The target is ThiS from Kocuria, a small sulfur-carrier protein of thiamine biosynthesis.

Target sequence: MTTDPTTTPPAPSPGPGTSSTPTATVNGSPVPVREGLTLRDMVSELTGRELTARGTSADGAPLGIAVAVDDAVVPRSLWATTPVTAGQGVEIVTAVQGG

The site spans a helical stretch (Met42, Glu45, Leu46, Thr47), strand residues (including Val26, Ser29, Val31, Ile65 and Ile92 to Thr94) and nearby loops (Asn27, Gly48, Arg49, Leu63, Gly64). The binder is a nanobody with three variable loops, CDR1 to CDR3, numbered sequentially rather than by an antibody scheme.

Starting nanobody: QVQLVESGGGLVQAGGSLRLSCAASGLDVSNYVMAWFRRAPGKEREFVAAIIGRLEVTYYADSVKGRFTISRDHAKNTVSLQMNSLRPEDTAVYYCAARRLGPFFFNFEESTFDYWGQGTRVTVSA

Structure prediction before any mutation:
Amino acid sequence: MTTDPTTTPPAPSPGPGTSSTPTATVNGSPVPVREGLTLRDMVSELTGRELTARGTSADGAPLGIAVAVDDAVVPRSLWATTPVTAGQGVEIVTAVQGG
Amino acid sequence: QVQLVESGGGLVQAGGSLRLSCAASGLDVSNYVMAWFRRAPGKEREFVAAIIGRLEVTYYADSVKGRFTISRDHAKNTVSLQMNSLRPEDTAVYYCAARRLGPFFFNFEESTFDYWGQGTRVTVSA
Repeated sequence: MTTDPTTTPPAPSPGPGTSSTPTATVNGSPVPVREGLTLRDMVSELTGRELTARGTSADGAPLGIAVAVDDAVVPRSLWATTPVTAGQGVEIVTAVQGG
Repeated sequence: QVQLVESGGGLVQAGGSLRLSCAASGLDVSNYVMAWFRRAPGKEREFVAAIIGRLEVTYYADSVKGRFTISRDHAKNTVSLQMNSLRPEDTAVYYCAARRLGPFFFNFEESTFDYWGQGTRVTVSA
């Protein structure tokens, strides 16, 4: 009974010479990563907000976003210099979700 | 004028598969949060899956994770939902929805979505 893919072995059994797409996760969802991708780039693309090198909104409005990589919170001032690399787990939390 | 048009619904036996499609006009699906919602008879509309921005980050409701896959075709400006291992409880009208990117991109409450299709009906028989 394989109604749930969680019982299937993970597909990553790459052999020598096999192409693979490097991925990280964002809130549990796989994302292809490229060399040079930073947390700032990721947050900017996902929110549609223009971010400064310090990770603040270019318009000065509060972001209301916290980011952790592999369970370690990354301060906003470090987002532009924190790469996202294959195998990492990124968690993004918004503080203004309501309820 | 934004329009979202779903297709691909129908009747299918439990354990079967179905692929839904959402054709978008008036927006570029790569610059939006595109999502599928569903409404079962007598229930409120609930989130199913989303695909976000150019990075194509995907998110799934727990009830469908591992069985459903959301994807985009940028050339056709469409979003698809591949539904495998279907169960009778997946019976619902499925809606395509869209909103612009914003600071609350992981908030998938239906009230955050600006554009909606008319829905396509999926019936899964036991």

All structures and binding effects described here are computed, and none is measured. Each variant is compared with its parent, the best design so far. The first parent is the starting nanobody, which has no reliable modelled placement on ThiS.

## Variant 1: I52M, R54N, G102Q

Combining I52M and R54N in CDR2 with G102Q in CDR3 is predicted to be harmful. The substitutions remove a branched side chain, a positive charge and a flexible glycine. Neither design has a dependable binding geometry, so contacts cannot explain the difference, and the parent stays.

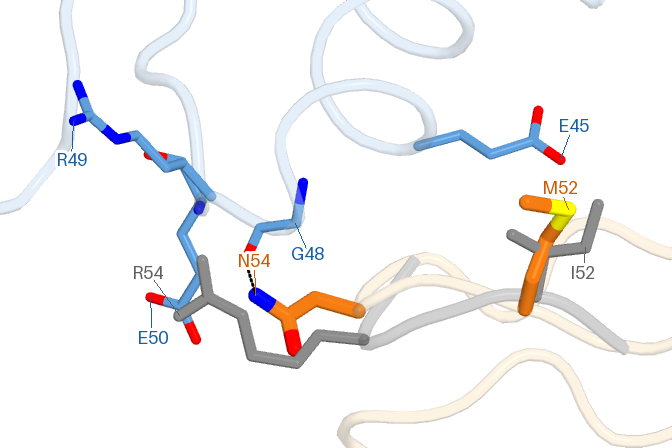
R54N and I52M near target Glu45, Gly48, Arg49 and Glu50, with the parent overlaid on the variant, old side chains gray, new ones orange and target residues blue. Dashes in these pictures mark polar contacts in a single prediction; only those that persist from model to model count as bonds in the text.

## Variant 2: V57P

With V57P in CDR2, the modelled interface improves greatly. The nanobody now takes a defined position, with its Pro57 against target Val31 and Leu46. Valine is nonpolar too, so the gain may come from proline's ring restricting the backbone to a shape that suits this hydrophobic patch. V57P is carried forward.

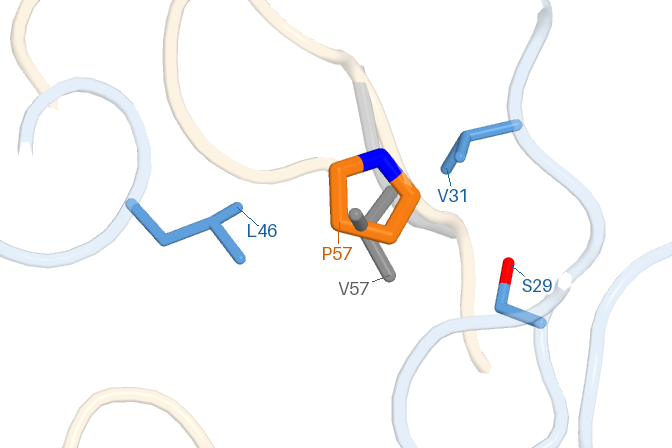
V57P near target Ser29, Val31 and Leu46, with the parent overlaid on the variant.

## Variant 3: P57L, E109D

P57L in CDR2 with E109D in CDR3 is predicted to destabilize the complex severely. The parent's Pro57 rests on target Val31 and Leu46, while its Glu109 has no lasting partner; the variant cannot be placed reliably. Losing the ring is the likelier cause, though the pair does not isolate it. Neither substitution is kept.

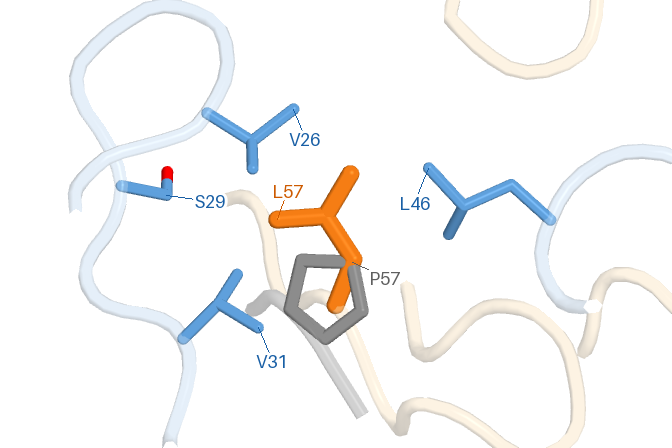
P57L beside target Val26, Ser29, Val31 and Leu46.

## Variant 4: G53A, E56G, F108L

G53A and E56G in CDR2, together with F108L in CDR3, are predicted to boost binding. Binder Gly53 only grazes target Glu45, whereas Ala53, with its added methyl group, sits against Glu45 and Leu46. Binder position 56 gives up a faint contact with target Val31, and position 108 has no steady contact before or after.

CDR3 also resettles: its Pro103 gains target Leu63, its Phe104 gains target Gly64 and Ile65, and its Phe106 leaves target Val26 and Asn27. No single substitution can take the credit, and all three pass into the new parent.

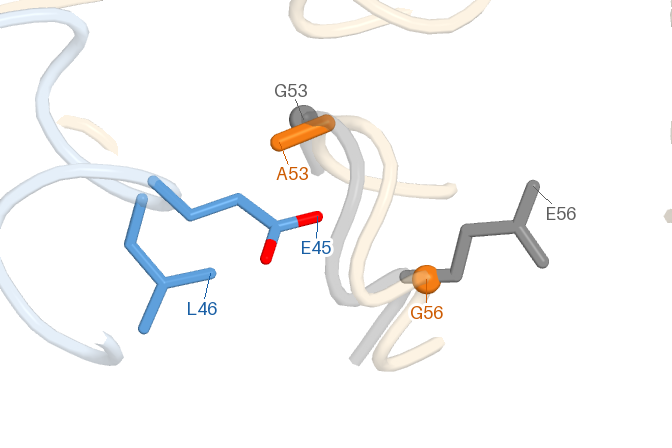
G53A and E56G with target Glu45 and Leu46.

## Variant 5: F105N, E109D

The modelled interface deteriorates sharply with F105N and E109D in CDR3. The parent's Phe105 lies against target Leu46, Thr47 and Ile92, a largely nonpolar surface that a small, polar asparagine probably covers poorly. The variant has no settled position, and a contribution from E109D cannot be excluded. The parent is retained.

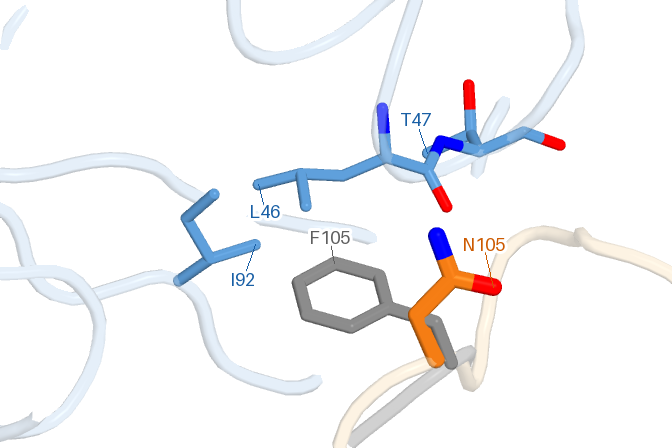
F105N overlaid on the parent complex, near target Leu46, Thr47 and Ile92.

## Variant 6: P57S, G102H

Pairing P57S with G102H is predicted to diminish binding greatly. In the parent, Pro57 meets target Val31 and Leu46, and binder Gly102 forms a backbone-to-backbone hydrogen bond with target Thr47. Serine is polar and lacks the ring, while histidine may crowd that close backbone approach. Either could explain why the placement becomes uncertain, and both are dropped.

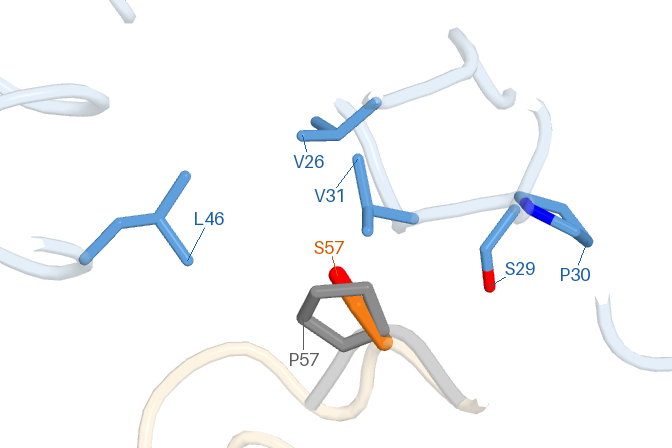
P57S overlaid on the parent complex, near target Val26, Ser29, Val31 and Leu46.

## Variant 7: P103Q

On its own, P103Q in CDR3 is predicted to be very harmful. Binder Pro103 nestles against target Arg49 and Leu63, but glutamine only brushes these and nearby residues. The nanobody shifts, its Phe104 losing target Gly64 and Ile65 and its Phe106 losing Ile65 too. This suggests that the proline also positions the aromatic residues that follow it. The parent keeps Pro103.

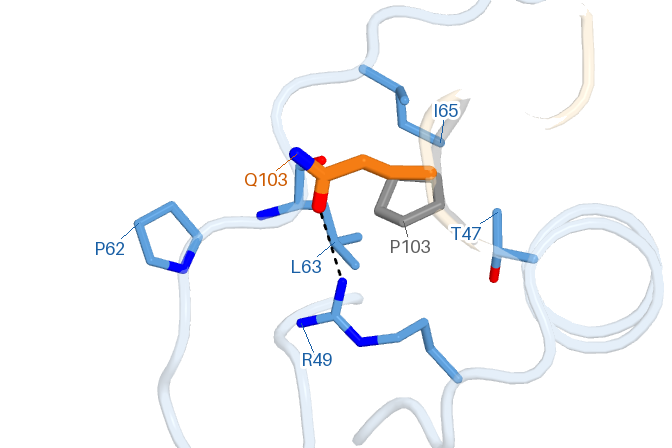
P103Q among target Thr47, Arg49, Pro62, Leu63 and Ile65.

## Variant 8: P57A

The single substitution P57A is predicted to destabilize the complex strongly. Proline's contact with target Val31 and Leu46 gives way to an unresolved binding geometry. Alanine and the original valine have now each fared much worse than proline in a direct comparison, so nonpolar character alone seems insufficient. Pro57 stays in the parent.

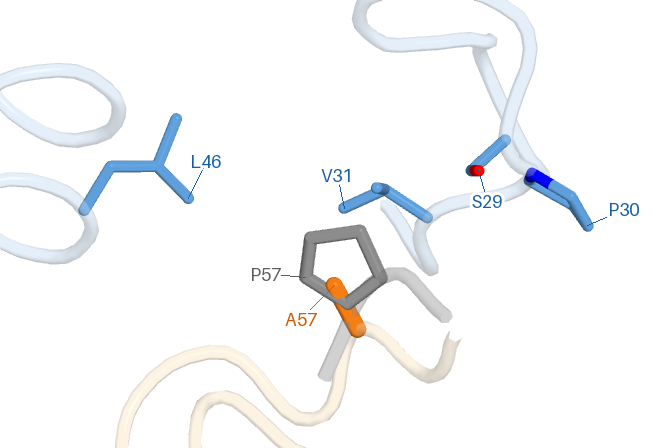
P57A beside target Ser29, Pro30, Val31 and Leu46.

## Variant 9: G102M, F105L, E109T

With G102M, F105L and E109T, all in CDR3, the modelled interface deteriorates badly. No reliable arrangement remains. Methionine may disturb the backbone hydrogen bond to target Thr47, and leucine may be too small to replace a phenyl ring against target Leu46, Thr47 and Ile92. Binder Glu109 has no steady contact to lose. The effects cannot be separated, and the parent stands.

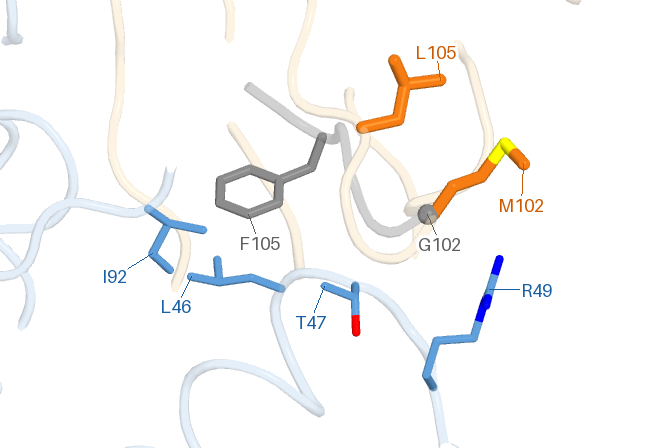
F105L and G102M overlaid on the parent complex, near target Leu46, Thr47, Arg49 and Ile92.

## Variant 10: L55G, T58V

L55G and T58V in CDR2 are predicted to diminish binding steeply. The parent's Leu55 covers target Val31, Met42, Glu45 and Leu46 and makes a backbone hydrogen bond to Glu45; its Thr58 makes one to target Ser29. The variant has no clear placement. Valine could in principle keep a backbone bond, so removal of the leucine side chain is the stronger suspect. Neither change is adopted.

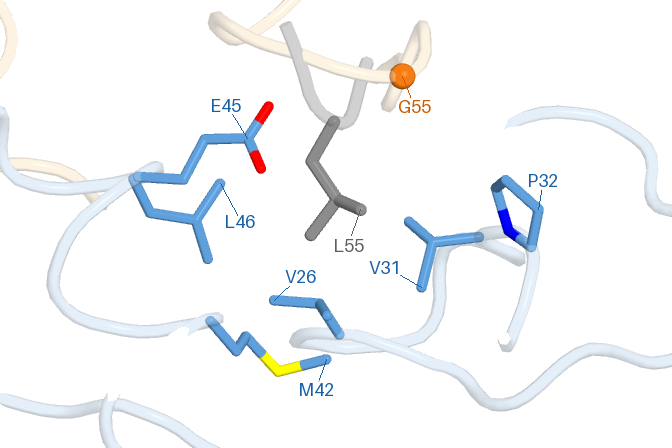
L55G overlaid on the parent complex, near target Val31, Met42, Glu45 and Leu46.

## Variant 11: D28T, Y32S

D28T and Y32S in CDR1 are predicted to be helpful. They replace a negative charge and a bulky aromatic ring with small hydroxyl-bearing side chains. Neither position touches the target consistently before or after, so direct contacts do not explain the gain. Both join the parent.

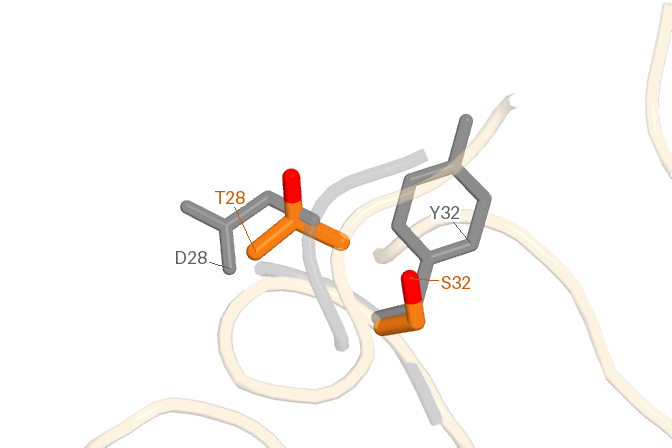
D28T and Y32S, with no target residue near enough to be drawn.

## Variant 12: L101Y

L101Y in CDR3 is predicted to be highly harmful. Binder Leu101 fits against target Thr47 and Gly48 at the end of the helix, whereas the tyrosine variant finds no dependable fit. A longer, rigid ring with a polar tip may be hard to accommodate so near the target backbone. Leucine is retained.

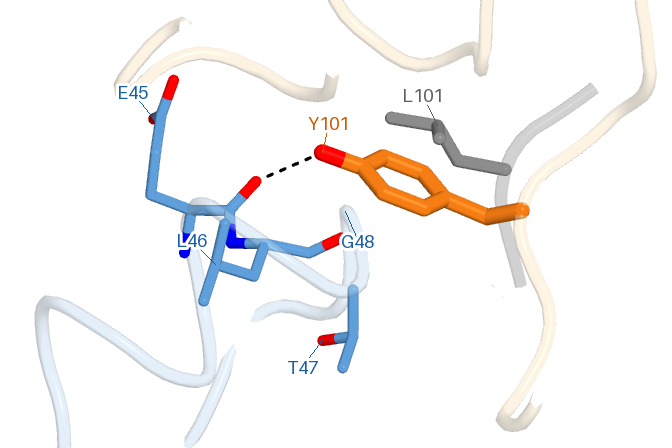
L101Y beside target Glu45, Leu46, Thr47 and Gly48.

## Variant 13: P57L, F104G, E109D

Together, P57L, F104G and E109D are predicted to destabilize the complex greatly. Besides removing the proline at target Val31 and Leu46, they strip away the ring that covers target Gly64, Ile65 and Thr94, and the placement becomes uncertain. P57L and E109D fare very poorly even without F104G, so this says little about binder Phe104 itself. The parent is unchanged.

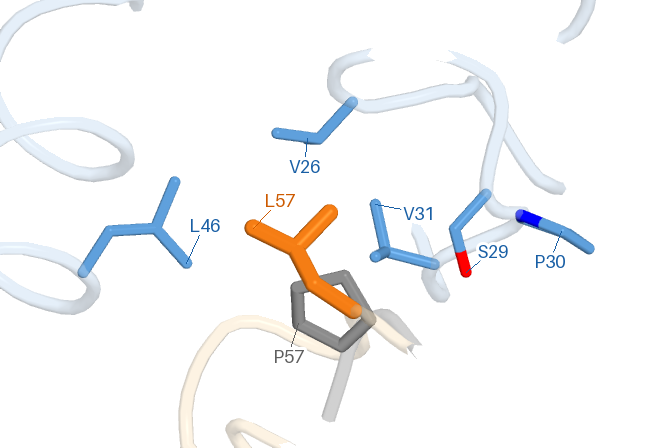
P57L overlaid on the parent complex, near target Val26, Ser29, Val31 and Leu46.

## Variant 14: L55F, L101A

The modelled interface deteriorates severely under L55F and L101A. In the current parent, Leu55 contacts target Val31, Met42 and Leu46, and binder Leu101 contacts target Thr47 and Gly48. The variant lacks a defined position, perhaps because phenylalanine overfills one spot or alanine underfills the other. Both leucines stay.

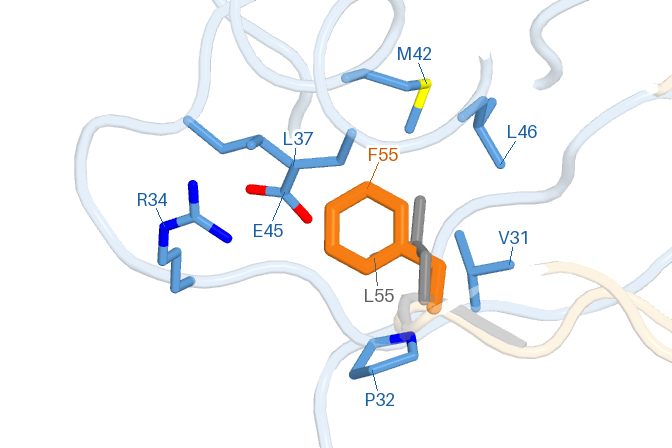
L55F overlaid on the parent complex, near target Val31, Met42, Glu45 and Leu46.

## Variant 15: A53V, P103T, F105S

A53V, P103T and F105S are predicted to diminish binding drastically. The parent's Ala53 touches target Leu46, its Pro103 meets target Arg49 and Leu63, and its Phe105 sits among target Val26, Leu46, Thr47 and Ile92. Added bulk, a looser backbone or the missing aromatic ring could each explain why no reliable complex emerges. None is carried forward.

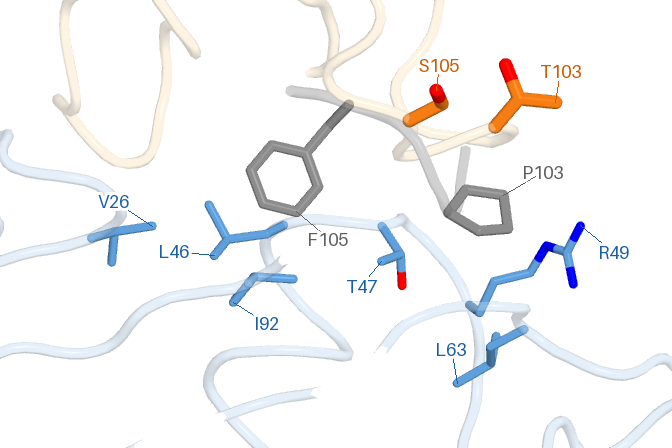
F105S and P103T overlaid on the parent complex, near target Val26, Leu46, Thr47, Arg49, Leu63 and Ile92.

## Variant 16: I52M, Y59L, F106Y

The combination of I52M, Y59L and F106Y is predicted to be very harmful. The parent's Ile52 only skims target Leu46, but its Tyr59 hydrogen-bonds to the backbone of target Val26 and leans on Asn27 and Ser29. A leucine side chain cannot make that bond. F106Y adds a hydroxyl to a ring facing nonpolar target Ile65, Ile92 and Val93, which may also be costly. With the variant's geometry unresolved, the cause remains open, and the parent is kept.

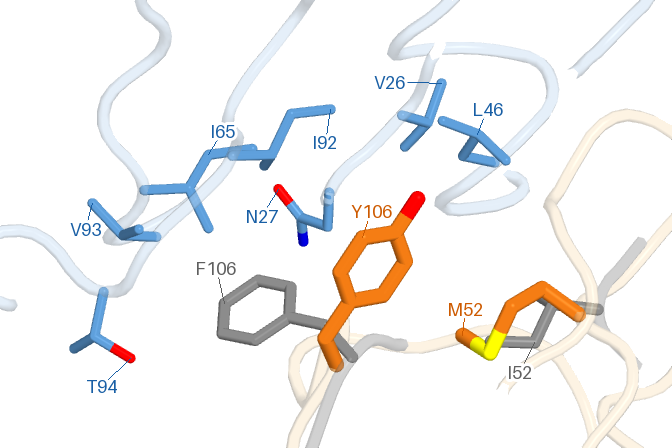
F106Y and I52M overlaid on the parent complex, near target Leu46, Ile65, Ile92 and Val93.

## Variant 17: P57W, Y59Q, F106W

P57W, Y59Q and F106W are predicted to destabilize the complex strongly, although the nanobody keeps a defined position. Its Trp57 retains contact with target Val31 and Leu46, and also touches Val26 and Ser29 and hydrogen-bonds to their backbones. Its Gln59 bonds to target Ser29 in place of tyrosine's bond to Val26, and its Trp106 keeps phenylalanine's partners.

Elsewhere, binder Ile52 and Leu55 gain target Leu46 and Glu45 respectively, but binder Ala53 loses Leu46, and binder Pro103 loses target Arg49 and Leu63. The larger rings may disturb the wider fit, so new contacts need not mean a better design. The parent stays.

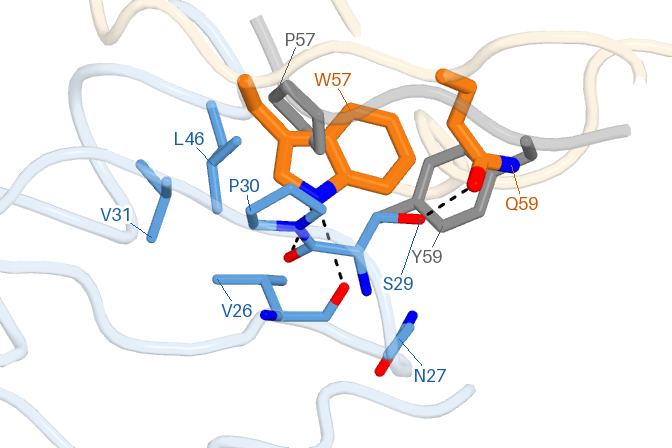
P57W and Y59Q beside target Val26, Asn27, Ser29, Val31 and Leu46.

## The final design

The best design is variant 11, carrying D28T, Y32S, G53A, E56G, V57P and F108L. Its interface is modelled with confidence, and it is predicted to be far better than the start.

Final sequence: QVQLVESGGGLVQAGGSLRLSCAASGLTVSNSVMAWFRRAPGKEREFVAAIIARLGPTYYADSVKGRFTISRDHAKNTVSLQMNSLRPEDTAVYYCAARRLGPFFFNLEESTFDYWGQGTRVTVSA

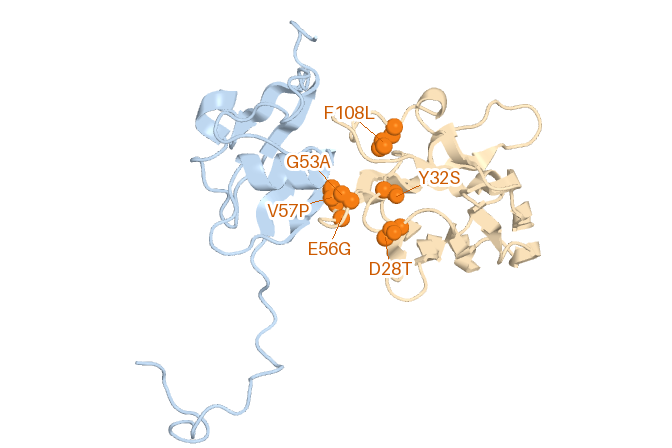
The whole final complex, with the target pale blue, the binder pale orange and side chains that differ from the start as orange spheres.

The predictions favor a mostly hydrophobic interface shared between two loops. In CDR2, they favor a small Ala53, an aliphatic Leu55 and especially Pro57 over the patch formed by target Val31, Met42 and Leu46. Alongside these, the backbone of binder Thr58 hydrogen-bonds to target Ser29, and binder Tyr59 to the backbone of target Val26.

In CDR3, they favor Leu101 and Gly102 close to target Thr47, and a rigid Pro103 against target Arg49 and Leu63. Binder Phe104, Phe105 and Phe106 then spread nonpolar rings over the surface around target Leu46, Ile65 and Ile92.

The clearest things to avoid, each shown by a single substitution, are valine or alanine at binder position 57, tyrosine at 101 and glutamine at 103. Less directly, the combined substitutions argue against adding a side chain at 102, resizing Leu55, replacing Tyr59, or making the CDR3 phenylalanines smaller or more polar.